Engineer: The target's only histidine sits in a loop, between a strand and a stretch of serines and glycines. It marks our site on a putative auto-transporter adhesin head GIN domain-containing protein from Cytophagales.

The target sequence is MKTSVSGSGKVMAADLVTEKCEVRISGSGDVEVNVQEELTSKISGSGDIRYKGEPKRVNNHSSGSGSVRKM

The starting nanobody is EVQLVESGGGLVQPGGSLRLSCAASGRTSSIYQMGWFRQAPGQEREFVALIQIKTGYADYSDSAKGRFTISRDNAKNTVYLQMNSLKPEDTGVYFCAAIIRTYGRYSYWGQGTQVTVSS

Backbone model:
């Protein structure tokens, strides 16, 4: 699954179980996902990603103050 | 606490190579993942490559794939970025960064090393 948010929008997808997620945030938006194998985080800015599941890999490509949090 | 010090930057002609080093000190056993980022003047900081310290799993930006290789020497607490086939667009300040847990953000950053690719 690939999803992106710009500005301060939100994506609430924690009910959709996925194996691999790529999440892009530009700005201060929030994204919730459910991921079982691999999460890739691409945050530009201060947005947050929250995830359910126990991914084997969390690939953080983000350089700003945004974070990835486990639910 | 973790401290990161980059080295190996310099001036190189197009097509040339450089090897960057990032030496980590402090509580280095807690590091989950280290990455390289770069920033050209007037542009946002851009992801280049990452490596997960325990497994050696590496991931790259599209612009780095096939030309750059990230590697680690855990005995020296050092991560390397081998940059081959350099182009003028690779010019920028290269930063090393570290993240402690599978979640969170890169919390530790070096001060950067300049890479200039010019004929």
């Amino acid at each position: 699954m690939k999803t992106s948010v710009s500005g301060s929008g939100k994506v609430m997808a924690a009910d959709l179980v996925t194996e691999k997620c790529e999440v892009r945030i530009s700005g201060s938006g929030d994204v919730e996902v459910n991921v079982q194998e691999e999460l890739t985080s691409k945050i530009s800015g201060s947005g947050d990603i929250r995830y359910k599941g126990e991914p084997k890999r969390v690939n953080n490509h983000s350089s700003g103050s945004g974070s990835v949090r486990k639910m | 606490e973790v401290q990161l010090v980059e080295s190996g930057g310099g001036l190189v002609q197009p097509g040339g190579s450089l090897r960057l080093s990032c030496a980590a000190s402090g509580r280095t056993s807690s590091i989950y993942q280290m990455g390289w980022f770069r920033q050209a003047p007037g542009q946002e900081r851009e992801f280049v490559a990452l490596i997960q310290i325990k497994t050696g799993y590496a991931d790259y930006s599209d612009s780095a794939k096939g030309r750059f290789t990230i590697s680690r020497d855990n005995a020296k607490n050092t991560v390397y970025l081998q940059m081959n086939s350099l182009k003028p667009e690779d010019t920028g300040v290269y930063f090393c960064a570290a993240i402690i847990r599978t979640y969170g953000r890169y919390s530790y950053w070096g001060q950067g090393t300049q890479v200039t690719v010019s004929s």

Analyst: That histidine is H61, counting sequentially along each chain rather than by an antibody scheme. All structures and binding effects here come from computational prediction, not measurement. The nanobody's framework covers target H61 to S63, while its CDR loops meet the strand from R57 to N60 and the region around V68.

Engineer: Substitutions always refer to the nanobody. What does Q52->F/R105->S do?

Analyst: Predicted binding is reduced. In CDR2, Q52 hydrogen-bonds to target N59, which phenylalanine's ring cannot do; in CDR3, R105 rests against target S65. The design has no reliable placement, and either substitution could be responsible.

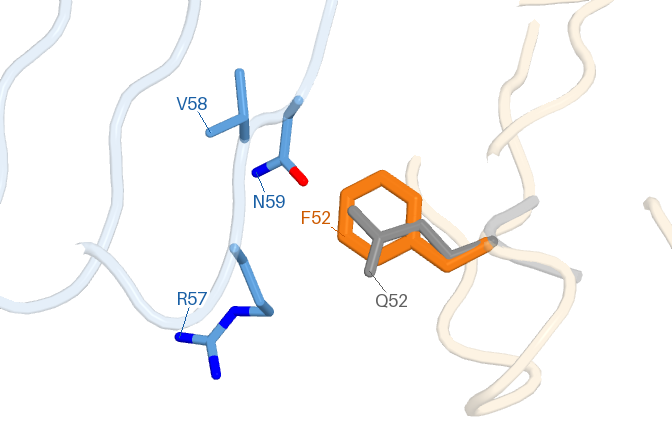
Q52->F overlaid on the earlier pose near R57, V58 and N59, with the old side chain gray, the new orange and target residues blue. In every panel, a dashed line is a polar contact in that particular model; only those that persist from model to model count as bonds in the text.

Engineer: And L50->W/I99->M/G104->A?

Analyst: That is inferior by the score. L50 in CDR2 contacts target N59; in CDR3, I99 grazes N60 and G104 forms a backbone hydrogen bond with V68. Added bulk may crowd the interface, but the pose is too uncertain to tell.

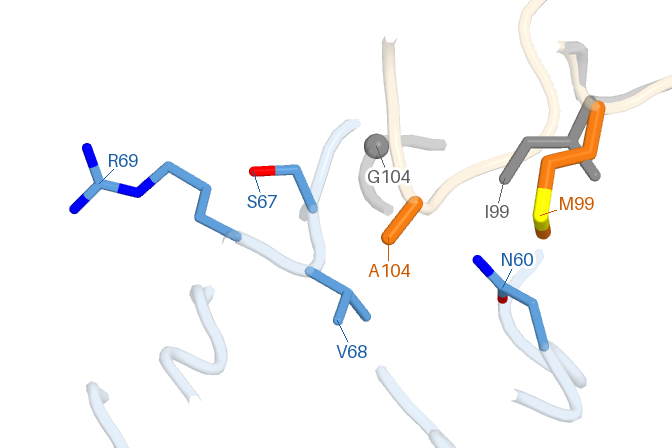
G104->A and I99->M overlaid on the earlier pose near N60 and V68.

Engineer: What about L50->D alone?

Analyst: Predicted affinity falls, and no dependable pose emerges. Leucine lies against target N59, so aspartate may put a charge where water is scarce.

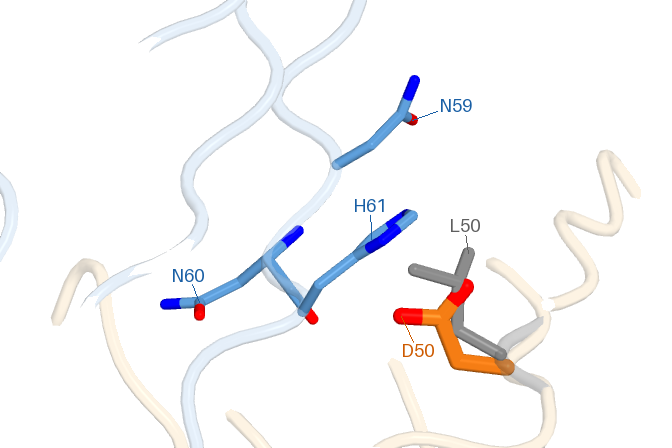
L50->D overlaid on the earlier pose near N59, N60 and H61.

Engineer: How does D59->F, in CDR2, fare?

Analyst: It is expected to hurt. The binder's aspartate hydrogen-bonds to target H61, and phenylalanine has no equivalent acceptor. Losing that bond plausibly explains why the placement becomes uncertain.

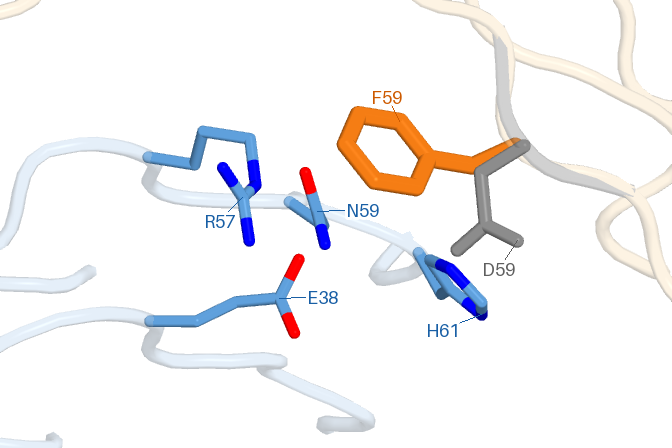
D59->F overlaid on the earlier pose near N59 and H61.

Engineer: And R105->L?

Analyst: The calculation disfavors it, leaving the pose unresolved. Arginine lies against target S65, and a purely hydrophobic replacement may suit that polar loop poorly.

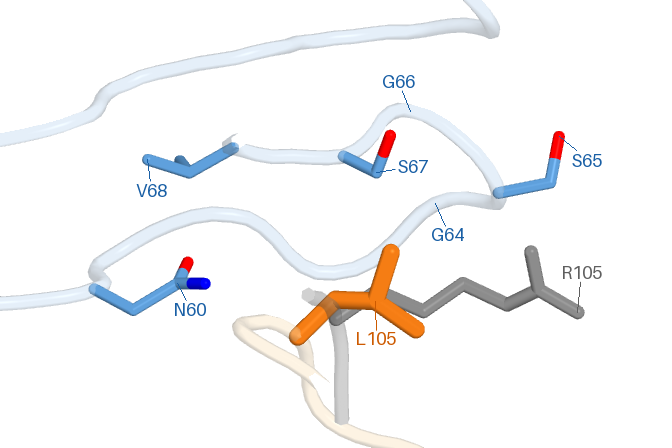
R105->L overlaid on the earlier pose near G64, S65 and G66.

Engineer: What happens with Y103->R/R105->H, both in CDR3?

Analyst: Predicted binding is reduced. Y103 skims target Y51, V68, R69 and K70, so arginine there might be repelled by the basic pair. With no trustworthy pose, and R105's contact with S65 also at stake, the cause stays open.

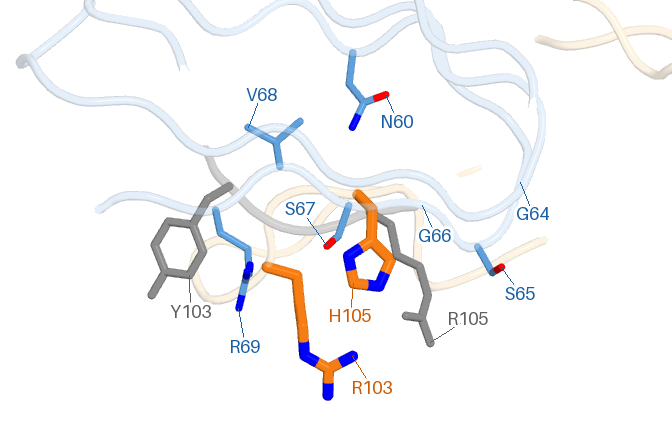
Y103->R and R105->H overlaid on the earlier pose near S65, V68 and R69.

Engineer: What about Y57->S, in CDR2?

Analyst: Predicted affinity falls. The binder's tyrosine hydrogen-bonds to target E38 and leans on target R57. Small, uncharged serine probably offers little to either, and the design finds no convincing placement.

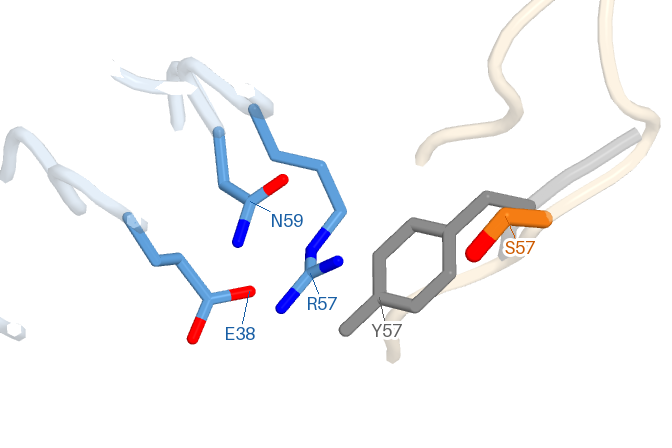
Y57->S overlaid on the earlier pose near E38 and R57.

Engineer: And Q52->H?

Analyst: Predicted binding is improved, making this the running best. Histidine keeps the hydrogen bond to target N59 and adds contact with R57, apparently by combining polar nitrogens with a flat ring. Q33 in CDR1 also gains hydrogen bonds to the backbone of target V58 and N60.

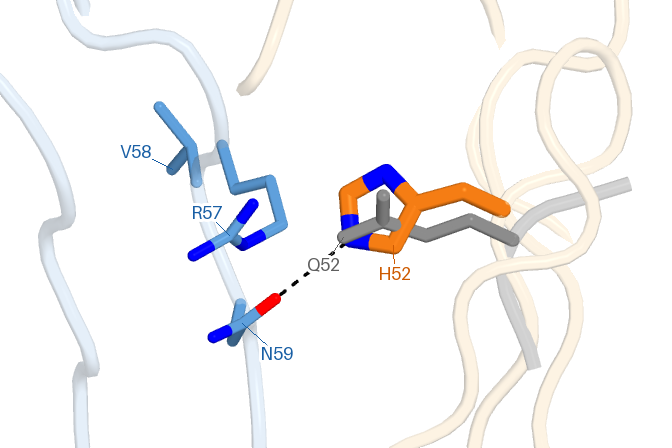
Q52->H beside R57, V58 and N59.

Engineer: Building on that, how does Q33->N/L50->A/H52->Y do?

Analyst: It is far inferior by the score. Shorter asparagine may miss the target backbone, alanine offers N59 less surface, and tyrosine may misplace the hydrogen bond to N59. These possibilities can't be separated, and the pose is unreliable.

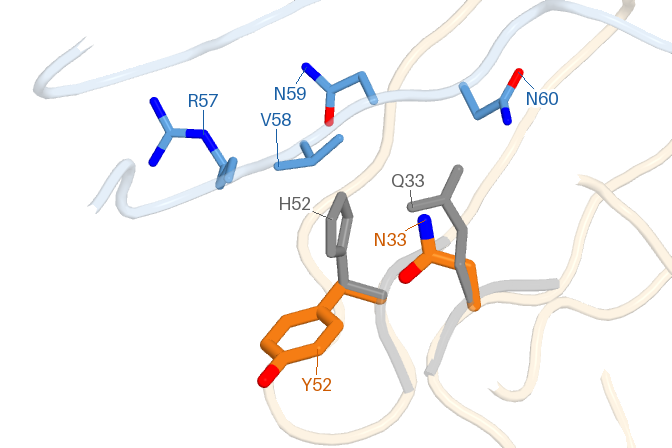
Q33->N and H52->Y overlaid on the earlier pose near R57 through N60.

Engineer: And I99->H?

Analyst: Predicted affinity falls sharply, with no credible pose. In the running best, I99 sits against target N60, where a rigid polar ring may fit less well than an aliphatic chain.

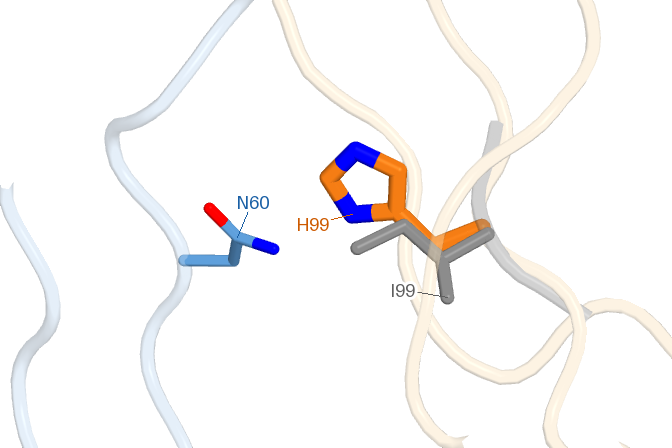
I99->H overlaid on the earlier pose near N60.

Engineer: What about I99->L/R105->H?

Analyst: The calculation favors it, and both substitutions join the running best. Leucine maintains contact with target N60. Histidine gives up the hydrogen bond arginine now makes to the S65 backbone, and only brushes N60 and G64 to G66. These contacts don't explain the gain.

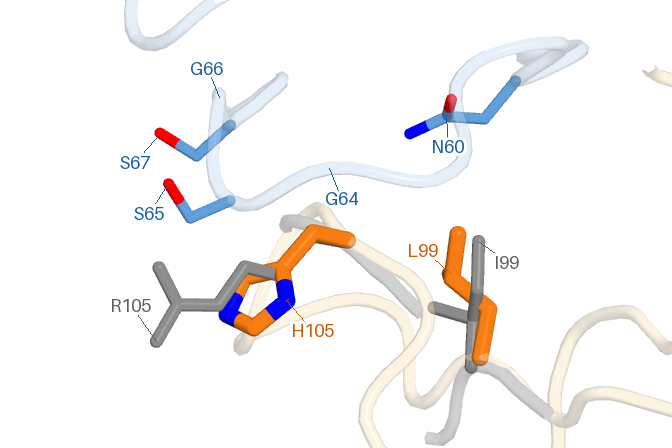
I99->L and R105->H beside N60 and G64 through S67.

Engineer: How does R101->Y, in CDR3, compare?

Analyst: It is expected to hurt badly. R101 hydrogen-bonds to target Y51, and stiffer tyrosine may be unable to reproduce that geometry. The resulting placement is uncertain.

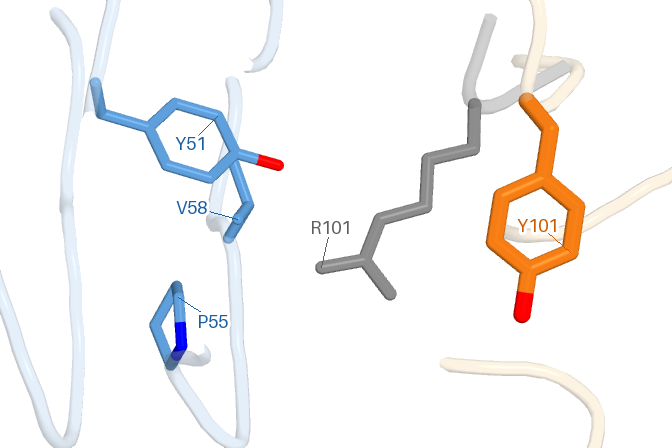
R101->Y overlaid on the earlier pose near Y51, P55 and V58.

Engineer: And Y57->L/G104->A?

Analyst: Predicted binding is greatly reduced. Leucine still touches target R57 but loses the hydrogen bond to E38, while alanine keeps glycine's backbone bonds to N60 and V68. The missing polar contact or strain from the added methyl could matter, but neither is isolated.

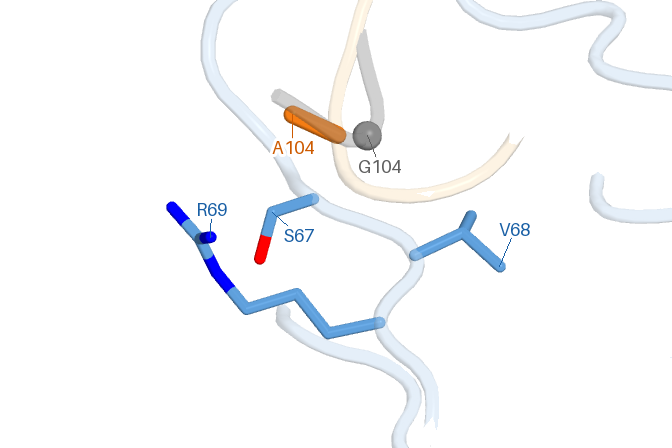
G104->A beside S67, V68 and R69.

Engineer: What does L99->I/G104->R/Y106->R do?

Analyst: The calculation strongly disfavors it, and gives no firm pose. All three positions contact target N60, with CDR3's Y106 both lying against it and hydrogen-bonding to its backbone. Isoleucine is tolerated in earlier designs, so I suspect the bulky, charged arginines.

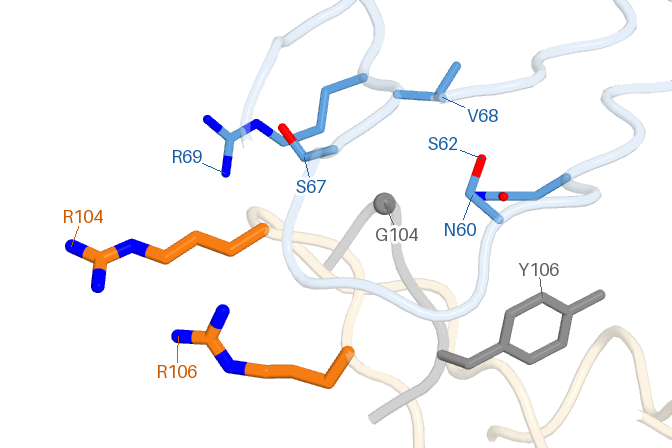
G104->R and Y106->R overlaid on the earlier pose near N60, V68 and R69.

Engineer: And K54->N, in CDR2?

Analyst: Predicted binding is essentially unchanged. Neither side chain makes lasting contact with the target, which probably explains the indifference. The running best keeps lysine.

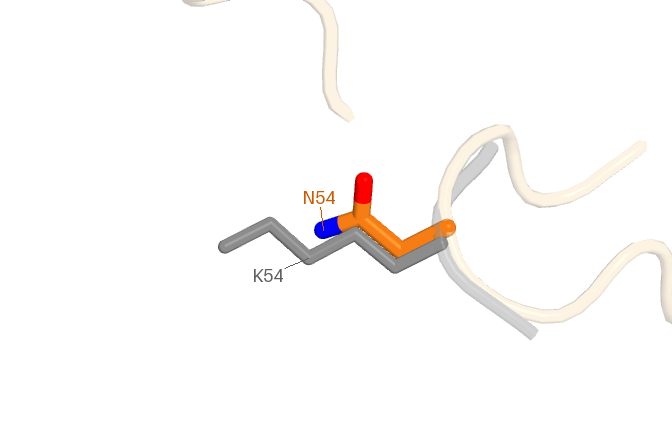
K54->N, with no target residue close enough to draw.

Engineer: What about Y57->E/L99->S?

Analyst: Predicted affinity drops steeply. Glutamate might pair with target R57 but could also be repelled by E38, tyrosine's hydrogen-bond partner. Serine removes most of the side chain that meets N60. Without a dependable pose, blame can't be assigned.

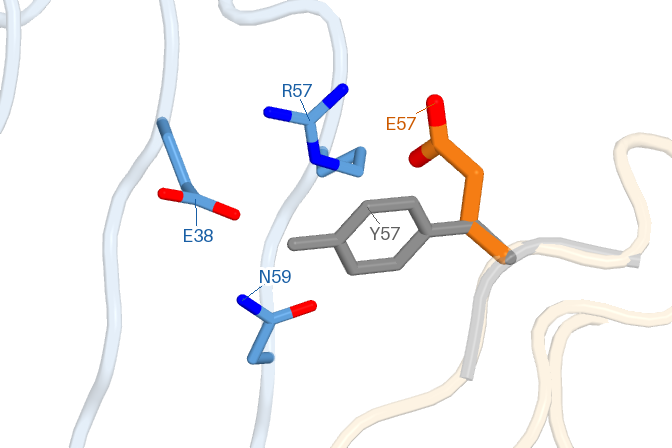
Y57->E overlaid on the earlier pose near E38, R57 and N59.

Engineer: And Y57->D/I100->V/Y103->D?

Analyst: That is superior by the score and becomes the running best. Binder D57 trades the E38 hydrogen bond for a salt bridge with target R57. In CDR3, position 100 still has no steady contact, while D103 replaces light contact with S67 and R69 with a backbone hydrogen bond to R69.

Binder T102 gains a backbone bond to R69 too, and Y32 and D59 settle against target V58 and N59, respectively. Acidic residues plausibly complement the target's arginines, though no single substitution can take the credit.

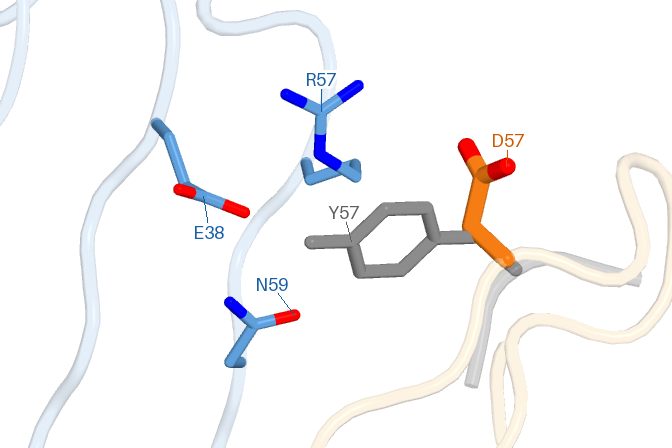
Y57->D beside E38, R57 and N59.

Engineer: Which design is best overall?

Analyst: That last one, carrying Q52->H/Y57->D/I99->L/I100->V/Y103->D/R105->H. Its predicted binding is much improved over the start, although the modelled interface is only moderately confident.

Its sequence is EVQLVESGGGLVQPGGSLRLSCAASGRTSSIYQMGWFRQAPGQEREFVALIHIKTGDADYSDSAKGRFTISRDNAKNTVYLQMNSLKPEDTGVYFCAALVRTDGHYSYWGQGTQVTVSS

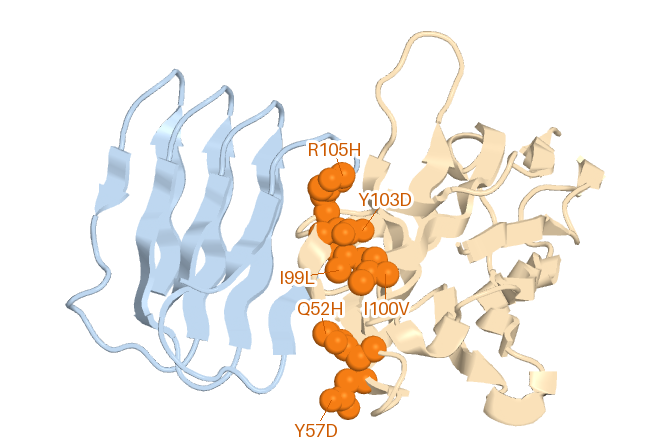
The final complex, with the target pale blue, the binder pale orange and side chains differing from the start as orange spheres.

Engineer: So what does this target want from a binder?

Analyst: The predictions favor hydrogen bonds along its strands, supported by close side-chain contact. Binder Y32, Q33 and Y106 bond to the backbone at target V58 and N60, while the backbone of binder residues 102 to 104 engages V68 and R69. Framework F37, R45, F47 and W109 cover target H61 to S63.

Among binder side chains, they favor histidine at 52 for target N59 and R57, aspartate at 59 for H61, arginine at 101, and aliphatic residues at 50 and 99. Aspartates at 57 and 103 and histidine at 105 are supported only in combinations.

They disfavor aspartate at 50, serine at 57, phenylalanine at 59, histidine at 99, tyrosine at 101 and leucine at 105. Glycine is the safer choice at 104, since every design replacing it ranks lower, though always alongside other substitutions.